# Side-chain preferences at a nanobody interface with a DUF433 protein

A tryptophan lying next to a glutamate is the landmark of a largely helical site on the target, a bacterial DUF433 domain-containing protein. The binder is a nanobody, altered one swap at a time, with each variant compared against the incumbent, the best design up to that point. All structures here are computed, and every outcome is a prediction drawn from a modelled interface rather than a measurement.

Target sequence: MTTNVAKTQWQYLEKRPHSWRQQLCFQGRRLKAFDVWSDMIVNDMTPQEAALNWELPLAAIYEAIDYCERNQQLLKQEAEEERHRLEAKGISVESKIIA

Starting nanobody, numbered sequentially rather than by an antibody scheme: QVQLQESGGGLVQPGSSLRLSCAASGFTGNSLSDHWVRQAPGKGPEWVSIIIVVLGSTNYATSVKGRFSISRDNPSKTLYLQMNSLRPEDSAVYYCAREVPKGGRRGEYYETTIYRGQGTQVTVSS

This is the structural model for those sequences.
């Protein structure tokens, strides 16, 4: 097994081994910087709220924001690839219909 | 009480256009992504289109690319599907779906859940 974990300029982010995903995760976690960044934006969370919610240093949240803003093209490409792969596998869509 | 309600379906001739709408109510937050899915009689569900809310990016199934357009009115959170150059094989019940964060976002990874509406029938008669 190869352990070629490339060092990055990011203090709190690392690239985890993956067959096609290149975007970074928080060190020691499967949580992507994109997960936290997108959650903050769509739910109008402050960096302080995100740090509390995810139990991360505030500095890590700011680094994730900076990373995501600098890498939006990669993030778009990989979000589209992930959806395509999940839907090609026939992932079910749950329905909650209120009478 | 969350609800998604599709509208705008109908019976049309090949080559026609339709615009589907999806209204959301009862959700406490925004969605991460919105989708259109369709299901023809006797077939499994088929993904049609996605919009990723934070990125503003869209994608389509190969079968509809260039003919269908997904859009979202962010203030009202209403999702639309503009369907042009309709074909008989587009006949299906069309559902909107909303991917939202699952409660309890702590832990090693981010979890989501998907809600689907009741559907609206589109029939393209030859």
């Amino acid at each position: 097994m190869t352990t070629n974990v490339a060092k990055t300029q990011w203090q709190y982010l690392e690239k985890r081994p993956h067959s096609w995903r290149q975007q970074l995760c928080f060190q020691g976690r499967r949580l992507k910087a994109f997960d936290v960044w997108s959650d903050m934006i769509v739910n109008d969370m402050t960096p302080q709220e995100a740090a509390l919610n995810w139990e991360l240093p505030l500095a890590a949240i700011y680094e994730a924001i900076d990373y995501c803003e600098r890498n939006q093209q990669l993030l778009k490409q990989e979000a589209e690839e992930e959806r395509h792969r999940l839907e090609a596998k026939g992932i079910s869509v749950e329905s909650k219909i209120i009478a | 009480q969350v609800q998604l309600q599709e509208s705008g379906g109908g019976l049309v001739q090949p080559g026609s256009s339709l615009r589907l709408s999806c209204a959301a109510s009862g959700f406490t937050g925004n969605s991460l992504s919105d989708h259109w899915v369709r299901q023809a009689p006797g077939k499994g569900p088929e993904w049609v289109s996605i919009i990723i809310v934070v990125l503003g990016s869209t994608n389509y199934a190969t079968s509809v690319k260039g003919r269908f357009s997904i859009s979202r009115d962010n203030p009202s959170k209403t999702l639309y599907l503009q369907m042009n150059s309709l074909r008989p094989e587009d006949s299906a019940v069309y559902y909107c779906a909303r991917e939202v964060p699952k409660g309890g976002r702590r832990g090693e990874y981010y979890e989501t859940t998907i809600y689907r509406g009741q559907g609206t029938q589109v029939t393209v008669s030859s």

In the starting model, the binder's CDR3 loop meets that tryptophan, Trp54, along with target Asp35 and Asp39. CDR1 rests against target Val42, CDR2 covers a nonpolar patch around target Phe34 and Trp37, and framework residues reach the target's C-terminal region.

## CDR3 and the CDR1 edge

Gly107Phe, in CDR3, outperforms the starting design in silico. The glycine offers only a backbone hydrogen bond to target Arg29. Phenylalanine keeps it and lays its ring against target Arg29 and Glu55, while binder Arg105 gains contact and a salt bridge with Glu55. The added surface and charge pairing plausibly explain the gain, and this variant becomes the incumbent.

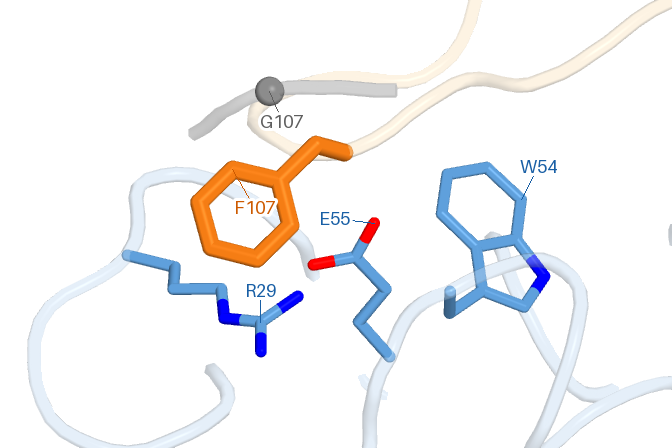
Gly107Phe is shown with the old residue in gray, the new one in orange, and target Arg29, Trp54 and Glu55 in blue. Dashes in these pictures mark polar contacts in a single prediction; some don't hold up in repeat predictions, and the text doesn't count them.

For Asn30Ile, in CDR1, the predicted effect is negative. Asparagine only grazes target Val42, yet with isoleucine the complex cannot be modelled reliably. So slight a contact does not explain the loss.

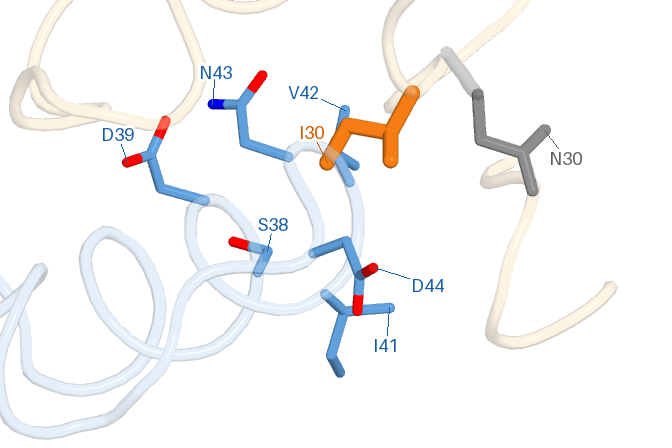
Asn30Ile is laid onto the earlier pose, near target Ser38, Val42 and Asn43.

The CDR3 swap Tyr109Lys is predicted to be neutral. Marginal contact with target Leu31 and Trp54 gives way to equally marginal contact with target Arg30, and binder Arg105 loses its packing against Glu55. The ring appears to contribute little, but lysine offers no advantage and is not kept.

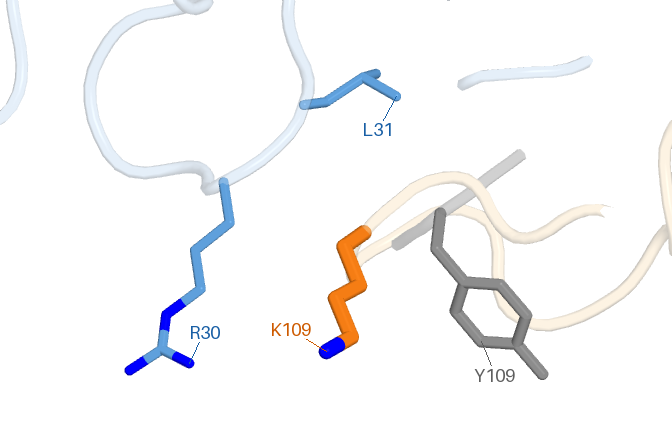
Tyr109Lys appears beside target Arg30 and Leu31.

Leu32Gln, in CDR1, underperforms in silico. Leucine sits against target Ser38, whereas the glutamine variant has no dependable placement. A polar amide may be harder to bury against this helix than a hydrocarbon side chain.

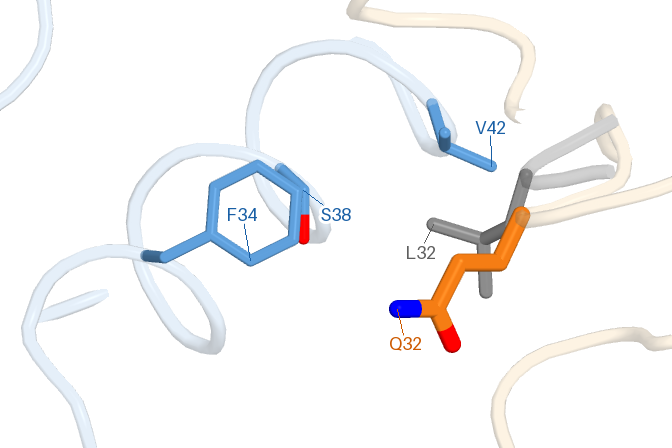
Leu32Gln is shown with target Phe34, Ser38 and Val42.

Tyr115His, at the end of CDR3, leaves the prediction essentially unchanged. Tyrosine brushes target Ile98, and histidine finds no lasting partner, so little seems to be at stake. The incumbent keeps its tyrosine.

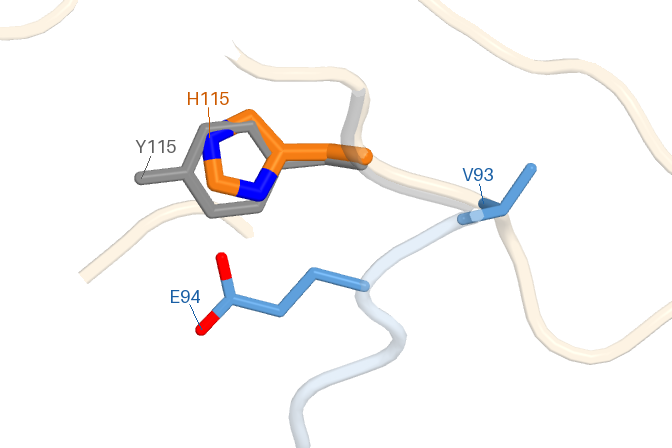
Tyr115His is shown near target Val93 and Glu94, with the old binder laid onto the new pose.

Arg105Asp, in CDR3, is predicted to be strongly deleterious. Arginine lies along target Glu55 and forms a salt bridge with it; with aspartate, no convincing complex emerges. Reversing the charge probably turns attraction into repulsion at this acidic surface.

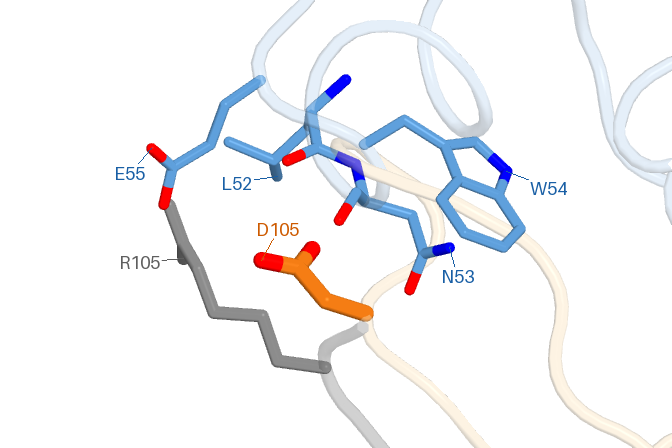
Arg105Asp is laid onto the earlier pose, beside target Leu52, Asn53, Trp54 and Glu55.

Further along CDR3, Thr112Trp has a negative predicted effect. Threonine has no persistent target contact, and tryptophan only just reaches target Glu82. Binder Tyr109 gains contact with target Arg30, but framework Trp47 parts from target Arg83. The bulky ring may shift the interface while adding little of its own.

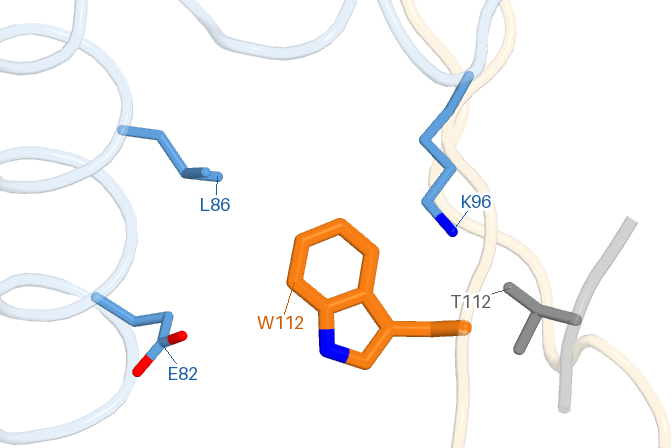
Thr112Trp appears with target Glu82, Leu86 and Lys96.

## CDR2 and CDR3 on the helical face

Val54Gly, in CDR2, underperforms by a wide margin in silico. Valine nestles among target Phe34, Trp37, Ser38 and Ile41, and without it the binder's position becomes uncertain. Glycine likely leaves this mostly hydrophobic pocket empty and may also loosen the loop.

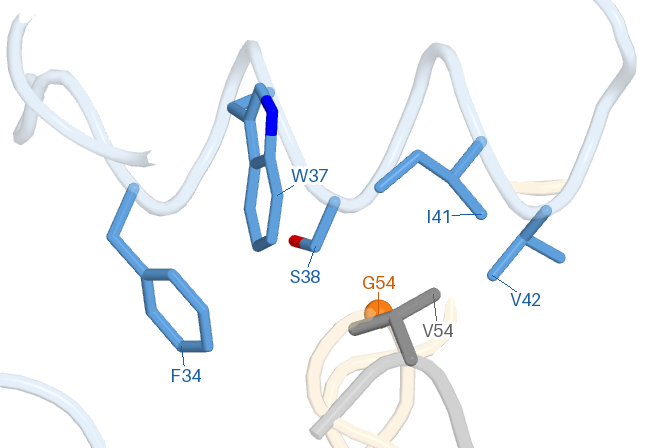
Val54Gly is shown among target Phe34, Trp37, Ser38, Ile41 and Val42.

The predicted effect of Tyr110Thr, in CDR3, is strongly negative. Tyrosine spans target Leu31, Asp35, Asp39 and Trp54 and forms a hydrogen bond to Asp39. The threonine variant cannot be placed reliably, presumably because a short, branched side chain cannot cover the same surface.

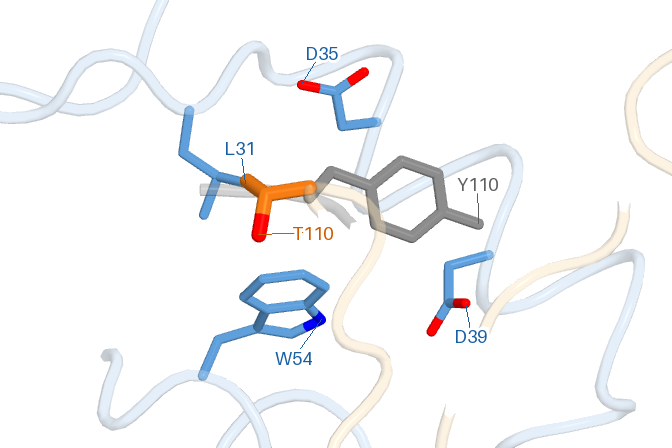
Tyr110Thr is laid onto the earlier pose, with target Leu31, Asp35, Asp39 and Trp54.

Arg105Leu is predicted to be deleterious. Arginine's packing and salt bridge with target Glu55 disappear, and leucine makes no stable contact in their place. The loss is milder than with aspartate, consistent with a preference for positive over neutral, and neutral over negative.

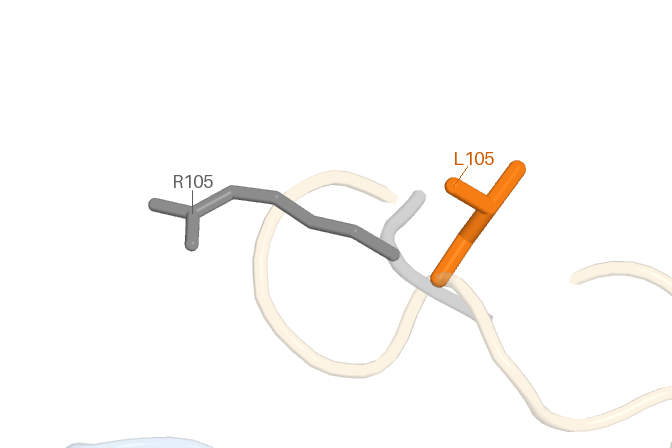
Arg105Leu is shown with the old binder laid onto the new pose and no target residue near enough to draw.

With Pro101Leu, early in CDR3, the design underperforms severely in silico. Proline makes only glancing contact with target Asp39 and Asn43, yet the leucine variant yields no trustworthy arrangement. Those contacts hardly account for the loss; proline's rigid ring may instead shape the loop.

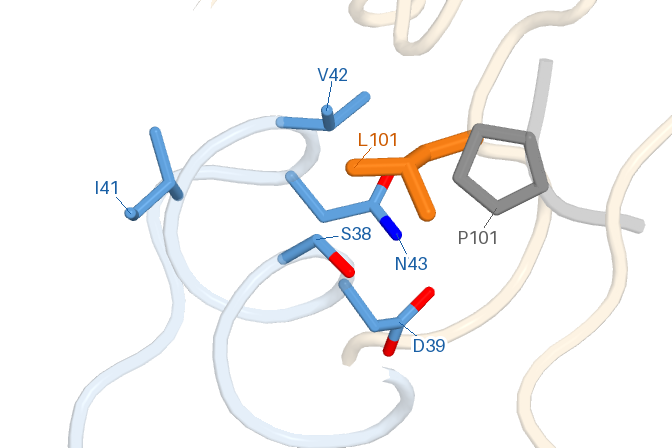
Pro101Leu is laid onto the earlier pose, near target Asp39, Val42 and Asn43.

Tyr110Lys has a negative predicted effect. Although lysine could in principle pair with target Asp35 or Asp39, it holds none of tyrosine's contacts. New ones form elsewhere: binder Asn30 makes a backbone hydrogen bond with target Val42, and framework Pro45 and Trp47 meet target Ile98 and Glu94, respectively. They apparently do not make up for the missing ring.

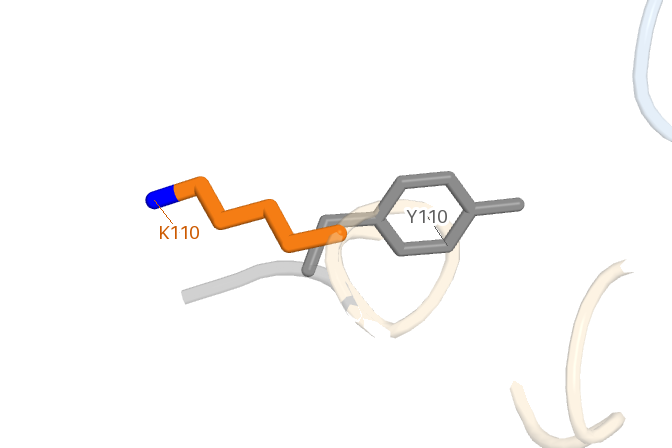
Tyr110Lys is shown with the old binder laid onto the new pose and no target residue within drawing range.

In CDR2, Leu55Glu is predicted to be highly deleterious. Leucine lies against target Phe34 and Lys76, while glutamate leaves the binding geometry unresolved. The cost of burying a charge beside an aromatic ring probably exceeds any attraction to the lysine. The incumbent still carries only Gly107Phe.

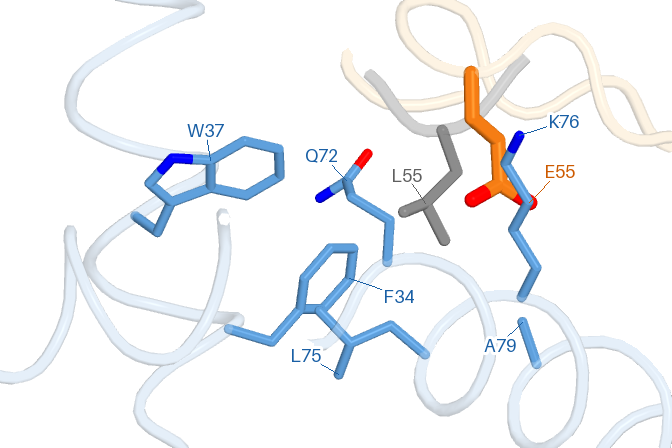
Leu55Glu is laid onto the earlier pose, among target Phe34, Trp37, Leu75 and Lys76.

## Around target Asp39 and Val42

Tyr110Phe is predicted to be beneficial and is carried forward. The ring stays against target Asp35, Asp39 and Trp54, giving up the Asp39 hydrogen bond and the Leu31 contact. Binder Asn30 gains a backbone hydrogen bond with target Val42, and binder Phe107 and Ile114 reach target Trp54 and Ser95, respectively, although binder Arg105 loses its packing and salt bridge with Glu55. The ring seems to matter more than the hydroxyl, whose removal may let the binder settle differently.

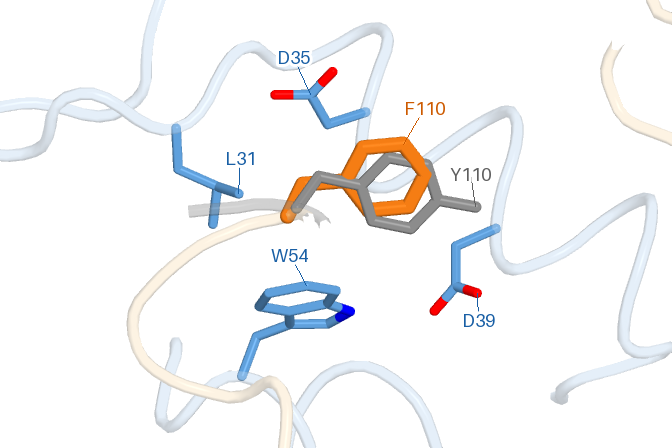
Tyr110Phe appears with target Leu31, Asp35, Asp39 and Trp54.

Gly29Ser, in CDR1, outperforms the new incumbent in silico and is retained. Glycine skims target Val42, serine skims both Val42 and Asn43, and binder Ile114 loses its contact with target Ser95. These small changes do not explain the gain, though serine may restrain a flexible backbone.

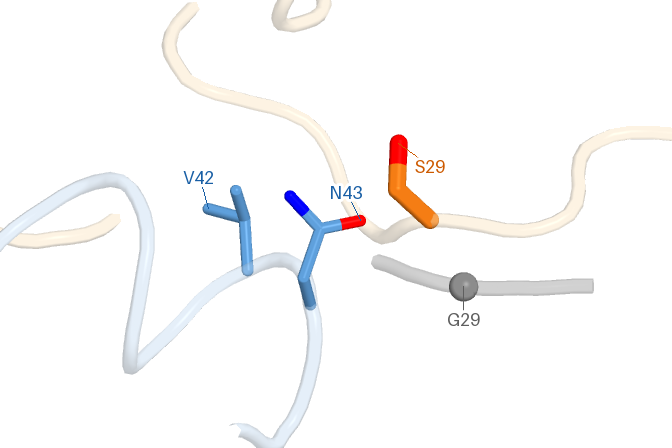
Gly29Ser is shown beside target Val42 and Asn43.

For Phe110Tyr, which restores the hydroxyl with Ser29 now present, the predicted effect is strongly negative. Both rings contact target Asp35, Asp39 and Trp54, and tyrosine regains the hydrogen bond to Asp39. Binder Glu99 gains a salt bridge with target Arg83 and binder Glu108 a backbone hydrogen bond with target Arg30, while framework Trp47 loses contact with Arg83. The new polar pairings may not repay the cost of shedding water and losing that packing. Phenylalanine stays.

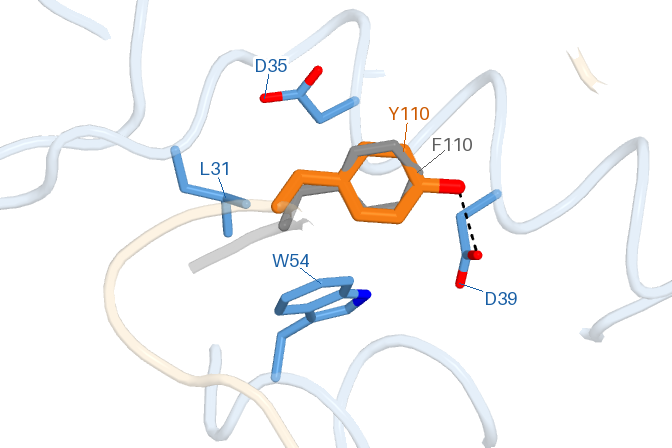
Phe110Tyr is shown with target Leu31, Asp35, Asp39 and Trp54.

## The interface as a whole

The best design is Gly29Ser + Gly107Phe + Tyr110Phe. It far outperforms the starting nanobody in silico, although its interface is predicted with only moderate confidence.

Final sequence: QVQLQESGGGLVQPGSSLRLSCAASGFTSNSLSDHWVRQAPGKGPEWVSIIIVVLGSTNYATSVKGRFSISRDNPSKTLYLQMNSLRPEDSAVYYCAREVPKGGRRFEYFETTIYRGQGTQVTVSS

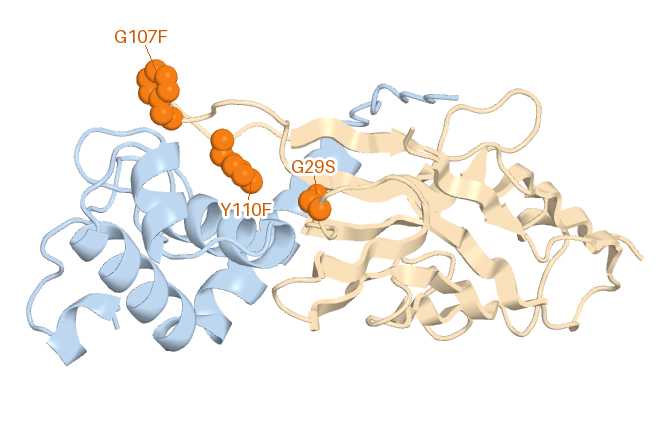
The final complex shows the target in pale blue and the binder in pale orange, with the side chains of Gly29Ser + Gly107Phe + Tyr110Phe as orange spheres.

The predictions favor nonpolar side chains in two main regions. Around target Trp54, they favor phenylalanine at binder positions 107 and 110, with position 110 preferring it to tyrosine in both backgrounds tested. At the target's Phe34 and Trp37 patch, they favor keeping the aliphatic binder residues Val54 and Leu55, with binder Leu32 nearby against target Ser38 and Val42.

Supporting preferences in the binder are a positive side chain at 105, whose salt bridge with target Glu55 is present again in the final model, together with Pro101, Asn30 and Ser29, which may act through loop shape. Framework Trp47 is never swapped, but its contact with target Arg83 is lost in two variants that underperform, so it may be worth preserving. Positions 109 and 115 each tolerate the one swap tried.

The changes predicted to weaken binding, and so to avoid, are an acid at binder position 55 or 105, loss of the charge at 105, removal of the side chain at 54, loss of the ring at 101 or 110, a polar amide at 32, isoleucine at 30 and a bulky ring at 112. Even beside the target's aspartates, the models prefer a well-seated aromatic ring to an extra hydrogen bond.